# Mutations in a minibinder against a DUF2750 domain-containing protein

The target is a DUF2750 domain-containing protein from Gammaproteobacteria.

Target sequence: MTVELIGDRKFIHTIRDQDGVWVLLAGKEVYALPAECGRALPVWASSDEAEGFARKLNHQNNWSPVFVPLSNFLGTAWLGSPASQITDVLASPKYGHEALTYSAEELHAKLKT

Starting binder: MSYEERRERAQREFERMVRIFAYAFLALFLDLKRTRDEERRREIRADIAGLRATFRMRVREALATGFISEELVRRLEERYRKFLRRALQ

Structure prediction before any mutation:
């Protein structure tokens, strides 16, 4: 069993248990990376993890952790519609390190059950 | 699990691994591009170097399994090199 499988279970369990995810916002802007066909959205299981990542970023924007309830995250503003253009989700990334990545469709399906 | 099933799984996991590293590199390259402070730039370059070393080790490990060919590695690296170039424009 790989570390990725253990991390996958822990991440999904935490999100369901707390009923949501943390993202980074600066005003109305959501921190995201380009993806091949849309955007890759980093999300965190805790505000502390999100804050740690934000501290490493270039401070031209004031990125702050914001909690997104799970019902909203699965809704049309986030994973529930292609209109958001979110195609990939990075699970609790640490600055400068590889992070478990889901397709948005894959994560939506895992969280909806 | 059959040999063919294990080979296919290993290839999918390797493709996912390369994508994971591509996003980690992209975050660092974008941050470097936006950073003017020379001390901070040196720190980001060090993080890039460390990530590159980790990636090279992971590729070596993948090749050692016998399920991942040099050709697959070359194709995926070319794909993600092109992706990174476009994303950094």
């Amino acid at each position: 069993m790989t570390v990725e499988l253990i991390g996958d279970r822990k991440f999904i369990h935490t999100i369901r248990d707390q009923d949501g995810v943390w993202v980074l916002l600066a005003g109305k802007e959501v921190y995201a990376l380009p993806a091949e066909c849309g955007r890759a959205l980093p999300v965190w299981a805790s505000s502390d993890e999100a804050e740690g990542f934000a501290r490493k970023l270039n401070h031209q924007n004031n990125w702050s952790p914001v909690f997104v309830p799970l019902s909203n995250f699965l809704g049309t503003a986030w994973l529930g519609s292609p209109a958001s253009q979110i195609t990939d989700v990075l699970a609790s990334p640490k600055y400068g390190h590889e992070a478990l990545t889901y397709s948005a469709e894959e994560l939506h399906a895992k969280l909806k059950t | 699990m059959s040999y063919e099933e294990r080979r296919e799984r290993a290839q999918r996991e390797f493709e996912r691994m390369v994508r994971i590293f591509a996003y980690a590199f992209l975050a660092l390259f974008l941050d470097l591009k936006r950073t003017r402070d020379e001390e901070r730039r040196r720190e980001i370059r060090a993080d890039i170097a460390g990530l590159r070393a980790t990636f090279r080790m992971r590729v070596r490990e993948a090749l050692a399994t016998g399920f991942i060919s040099e050709e697959l590695v070359r194709r995926l690296e070319e794909r993600y090199r092109k992706f990174l170039r476009r994303a950094l424009q």

All structures and effects described here, whether gains, losses or neither, are computed rather than measured.

## Trial 1: Tyr23 to His

Mutating binder Tyr23 to His, in helix 1, ranks far worse than the parent (the best design so far, here the starting binder). Tyrosine nestles against target Ala35, Ala40, Asp88, Leu90 and Thr101 and hydrogen-bonds to Asp88. The variant has no reliable pose, perhaps because the smaller, more polar ring fills this site poorly.

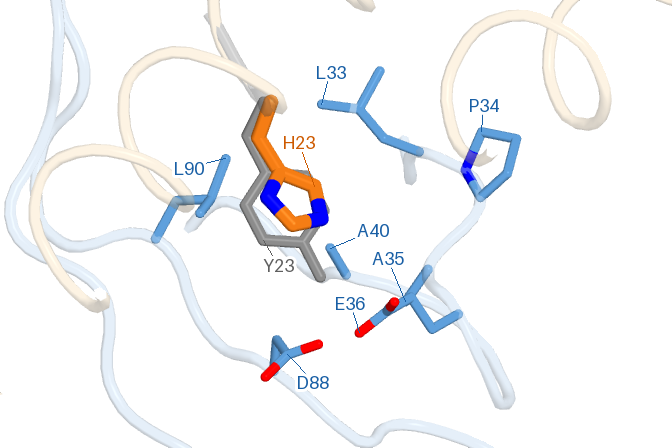
Tyr23 to His (old side chain gray, new orange) near target Ala35, Ala40, Asp88 and Leu90 (blue). Dashes in these pictures mark polar contacts in a single prediction; the discussion ignores those that don't recur across predictions.

## Trial 2: Tyr23 to Met, Leu30 to Arg, Arg34 to Glu, Phe83 to Val

The predicted effect of these mutations is strongly negative, and the binder's placement becomes uncertain. Methionine lacks tyrosine's ring and hydroxyl, while valine shrinks the helix 3 side chain that covered target Pro34, Ala35 and Glu36. Either loss could matter, as could the altered charges on helix 1.

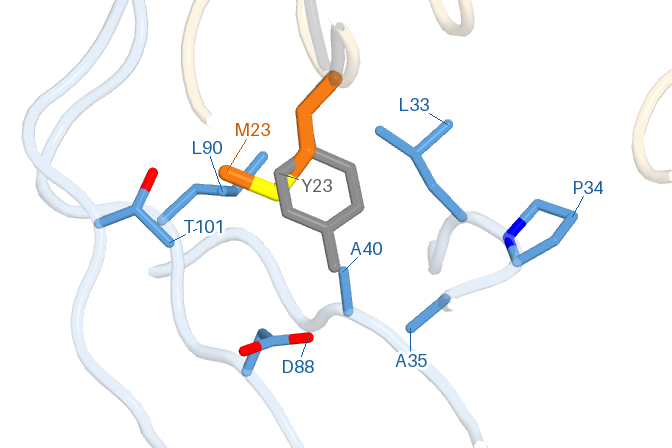
Tyr23 to Met beside target Ala40, Asp88 and Leu90.

## Trial 3: Ile20 to Thr, Tyr23 to Trp, Leu28 to Ile, Asp31 to Ile

This helix 1 combination is predicted to be highly deleterious. No dependable complex emerges. Tryptophan may crowd the tyrosine site, and Ile31 cannot reproduce aspartate's hydrogen bonds to target Asn58 and Tyr95, but the individual effects are unresolved.

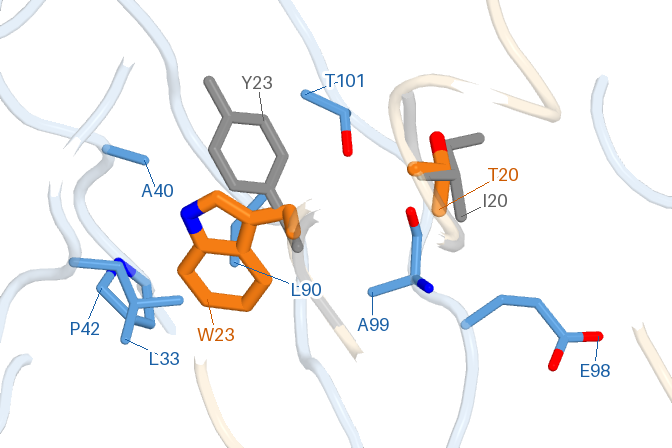
Tyr23 to Trp and Ile20 to Thr near target Leu90, Glu98 and Ala99.

## Trial 4: Arg16 to Glu, Tyr23 to Ser, Leu28 to Pro, Arg79 to Lys

The variant ranks far worse and cannot be placed confidently. In the parent, binder Arg16 and Arg79 form salt bridges with target Glu106 and Glu36, respectively. Reversing the first charge, removing the tyrosine ring and putting proline inside helix 1 are all plausible causes.

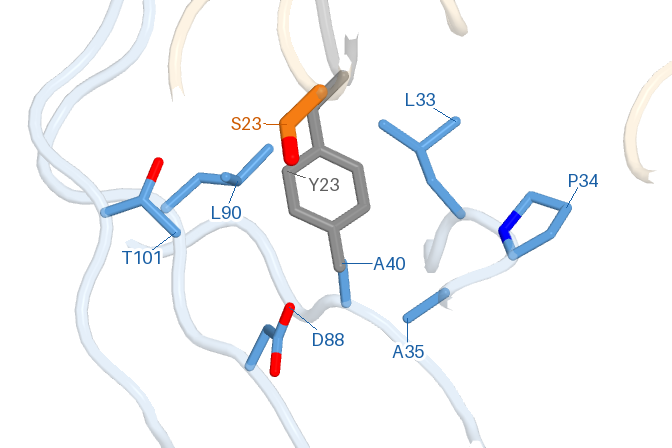
Tyr23 to Ser beside target Ala40, Asp88 and Leu90.

## Trial 5: Asp31 to Val

With this mutation alone, the modelled interaction gets much weaker. Binder Asp31 lies against target Leu57, Asn58 and Tyr95, hydrogen-bonding to Tyr95 and the Asn58 backbone. Valine's nonpolar side chain can make neither bond, which may explain why no convincing pose remains.

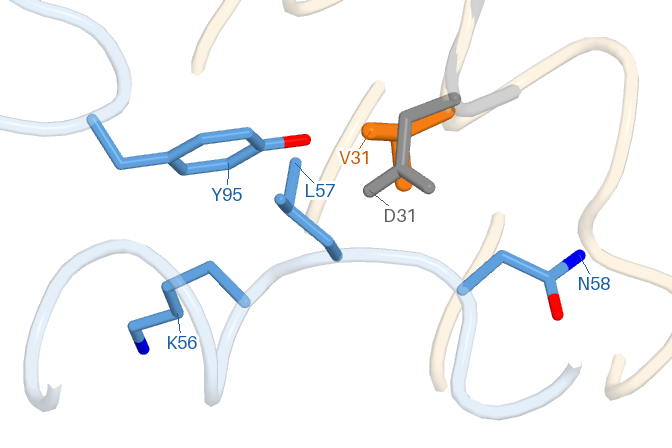
Asp31 to Val near target Leu57, Asn58 and Tyr95.

## Trial 6: Phe83 to Leu

This helix 3 mutation is predicted to be neutral and is not kept. Leucine retains target Ala35 and Glu36 but loses Pro34. Binder Leu30 now meets that proline and Arg79 rests against that glutamate, possibly compensating for the missing ring.

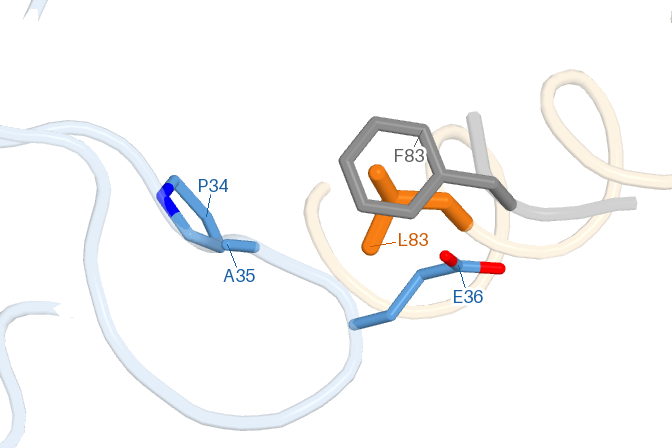
Phe83 to Leu beside target Pro34, Ala35 and Glu36.

## Trial 7: Asp47 to Phe

The predicted effect of this helix 2 mutation is positive, and the variant becomes the parent. Aspartate only grazes target Tyr95, whereas phenylalanine packs against it. A large aromatic side chain probably buries more of this loop tyrosine than a short, charged one can.

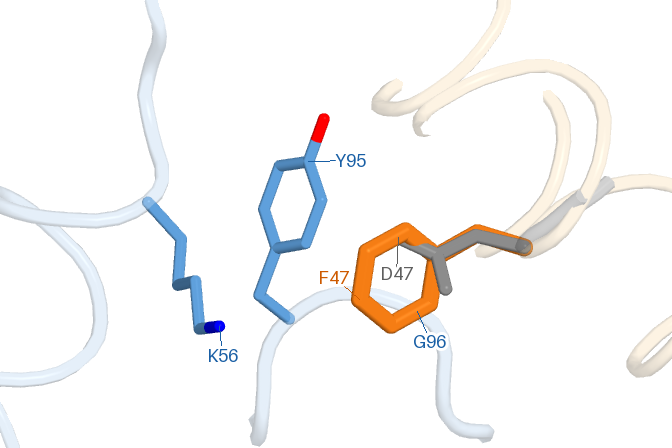
Asp47 to Phe near target Lys56, Tyr95 and Gly96.

## Trial 8: Ile20 to Ser, Ala24 to Ile, Arg34 to Ala, Arg40 to Glu

Together these mutations rank better and are carried forward. On helix 1, Ser20 trades packing against target Glu98, Ala99 and Leu100 for a hydrogen bond to Thr101. Binder Ile24 reaches target Gly96 and Ala99, and the backbone of binder Ala34 bonds to target Asn58. These gains apparently outweigh the loss of hydrogen bonds from Arg40, on helix 2, to target Lys56 and Tyr95, though no single mutation can be credited.

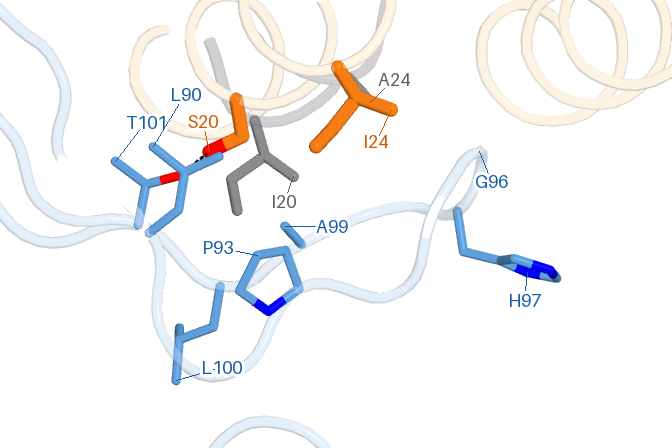
Ile20 to Ser and Ala24 to Ile near target Gly96, Ala99 and Thr101.

## Trial 9: Arg19 to Val, Leu28 to Gly, Ala34 to Asp, Phe47 to Leu

The modelled interaction weakens sharply. Helix 1 loses the salt bridge from Arg19 to target Asp88, the packing of Leu28 against target Tyr95 and Gly96, and the bond from Ala34 to target Asn58. Binder Leu47 still reaches target Tyr95, but binder Asp31 no longer bonds to it. Glycine may also loosen the helix.

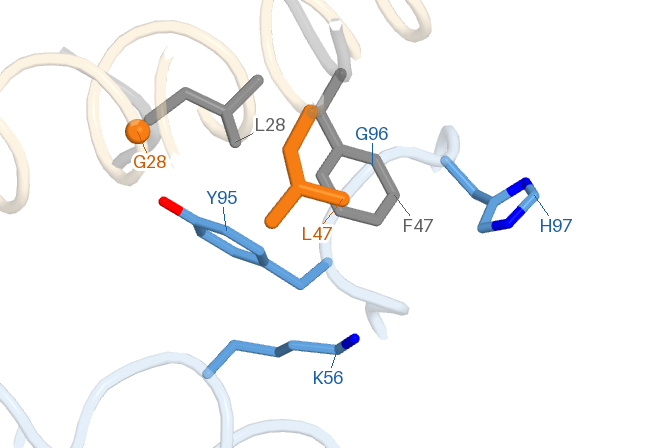
Phe47 to Leu and Leu28 to Gly beside target Tyr95 and Gly96.

## Trial 10: Ser20 to Glu

This substitution is predicted to be deleterious. Glutamate adds packing along target Ala99, Leu100 and Thr101, but brings its charge close to target Glu4. Binder Arg16 and Arg19 also lose their salt bridges, suggesting that the electrostatic cost exceeds the packing gain.

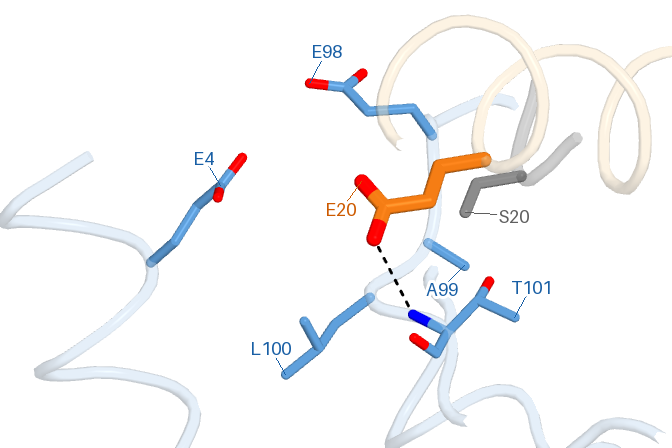
Ser20 to Glu near target Glu4, Ala99 and Thr101.

## Trial 11: Arg19 to His, Phe47 to Ile, Tyr80 to Leu

The combination ranks worse. Binder His19 loses the salt bridge to target Asp88, and Ile47 keeps target Tyr95 but not Gly96. On helix 3, Leu80 gives up a hydrogen bond to target Glu36, and binder Arg79 loses its salt bridge there. The cost may be shared among these sites.

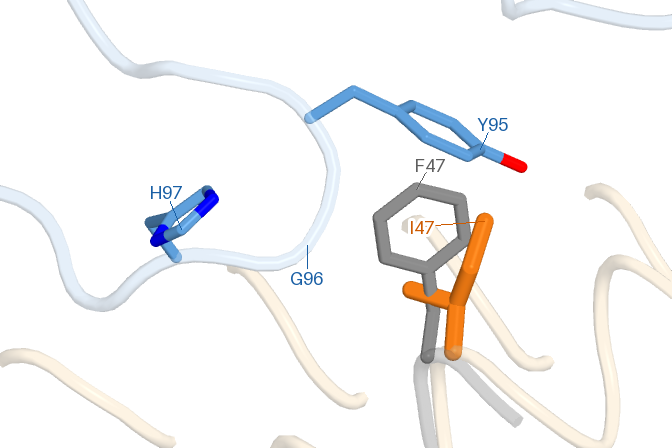
Phe47 to Ile beside target Tyr95, Gly96 and His97.

## Trial 12: Ser20 to Thr, Phe21 to Tyr, Tyr23 to Met, Ile44 to Lys

A large negative effect is predicted, with no trustworthy pose. The mutations at binder positions 20 and 21 are conservative, and Ile44 scarcely reached target Tyr95. Losing Tyr23 is therefore the likeliest cause, consistent with trial 1, although it is not isolated here.

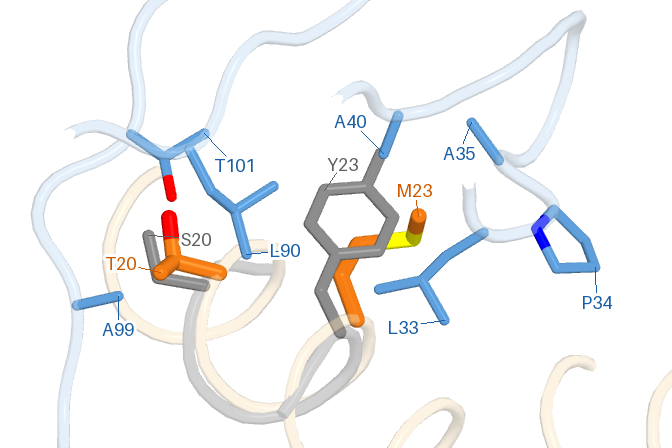
Tyr23 to Met and Ser20 to Thr near target Ala40, Leu90 and Thr101.

## Trial 13: Ile24 to Ala, Ala27 to Thr, Thr54 to Arg

The modelled interaction gets stronger, making this variant the parent. On helix 2, Thr54 hardly met the target, whereas arginine forms a salt bridge with target Glu98, lies against His97 and hydrogen-bonds to the Gly96 backbone. Its length and charge seem suited to this loop. However, binder position 27 also shifts from target Leu33 to Tyr95, binder Tyr23 picks up that leucine, and position 24 sheds packing, so the gain belongs to the set.

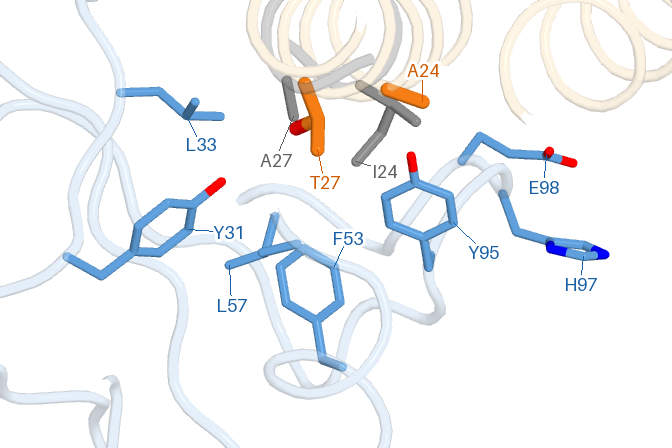
Ile24 to Ala and Ala27 to Thr near target Leu33, Tyr95 and His97.

## Trial 14: Tyr23 to His, Thr27 to Ala, Arg54 to Thr, Ala87 to Gln

The predicted effect is negative. Binder His23 stays against target Ala40, Asp88 and Leu90, but covers less of the site and loses the hydrogen bond. The reversions remove the loop contacts just gained, which probably adds to the cost. On helix 3, Gln87 meets target Pro34 as alanine did.

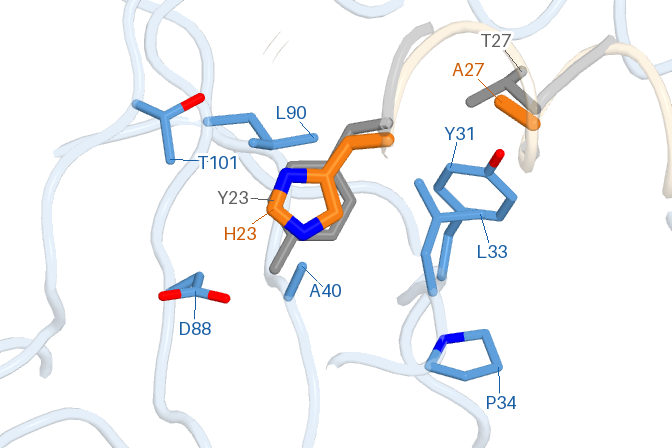
Tyr23 to His and Thr27 to Ala near target Leu33, Asp88 and Leu90.

## Trial 15: Leu28 to Ala, Arg45 to Glu, Phe47 to Glu, Met57 to Ala

These mutations are predicted to be deleterious. Binder Glu47 gains a salt bridge with target Lys56 and still touches Tyr95, but binder Ala28 barely reaches that tyrosine. Reduced nonpolar cover of the loop is a plausible explanation. Binder positions 45 and 57 make no lasting target contact in either design.

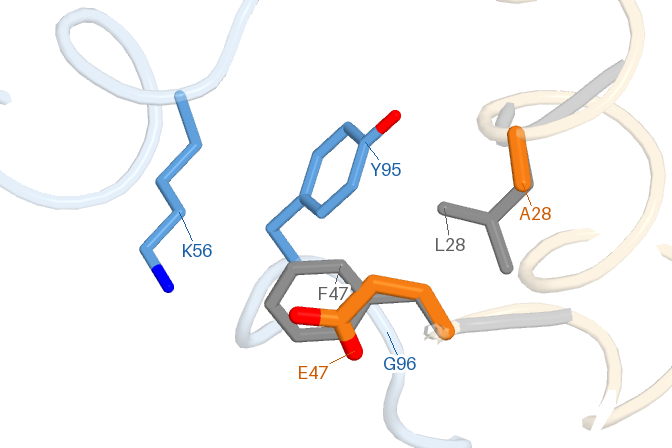
Phe47 to Glu and Leu28 to Ala beside target Lys56, Tyr95 and Gly96.

## Trial 16: Arg16 to Leu, Asp31 to Tyr, Tyr80 to Val

This variant ranks far worse. Binder Tyr31 spreads across target Lys56, Leu57, Asn58 and Tyr95 without aspartate's hydrogen bonds, and binder Leu16 loses the bond to the target Thr101 backbone. Binder Tyr80 made only marginal contact. As in trial 5, missing polar contacts are the likely cause.

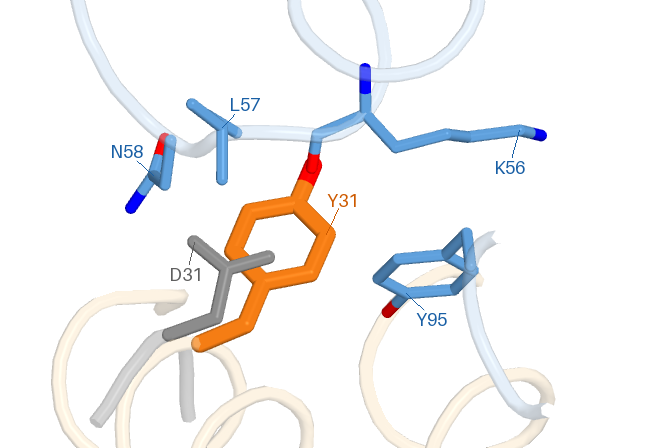
Asp31 to Tyr near target Lys56, Leu57, Asn58 and Tyr95.

## The final design: Ile20 to Ser, Ala27 to Thr, Arg34 to Ala, Arg40 to Glu, Asp47 to Phe, Thr54 to Arg

The best design comes from trial 13, builds on trials 7 and 8, and ranks far better than the start.

Final binder: MSYEERRERAQREFERMVRSFAYAFLTLFLDLKATRDEEERREIRAFIAGLRARFRMRVREALATGFISEELVRRLEERYRKFLRRALQ

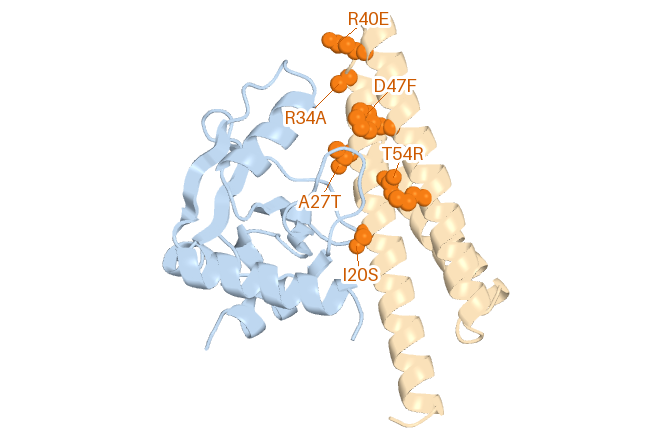
The final complex, with the target pale blue, the binder pale orange and side chains differing from the start as orange spheres.

The predictions favor two anchors on binder helix 1: Tyr23, whose ring fills the site around target Leu90 while bonding to Asp88, and Asp31, which bonds to target Asn58 and Tyr95. Around that target tyrosine, they favor bulky nonpolar binder residues, most clearly Phe47 and probably Leu28.

The target's acidic residues appear to suit arginine, with binder positions 19, 54 and 79 pairing with target Asp88, Glu98 and Glu36, respectively, although this evidence comes from combined mutations. A small polar serine fits binder position 20, and position 83 accepts phenylalanine or leucine. The predictions argue against replacing either anchor, placing glutamate at position 20 near target Glu4 and, less certainly, shrinking Leu28 or putting proline or glycine in its place.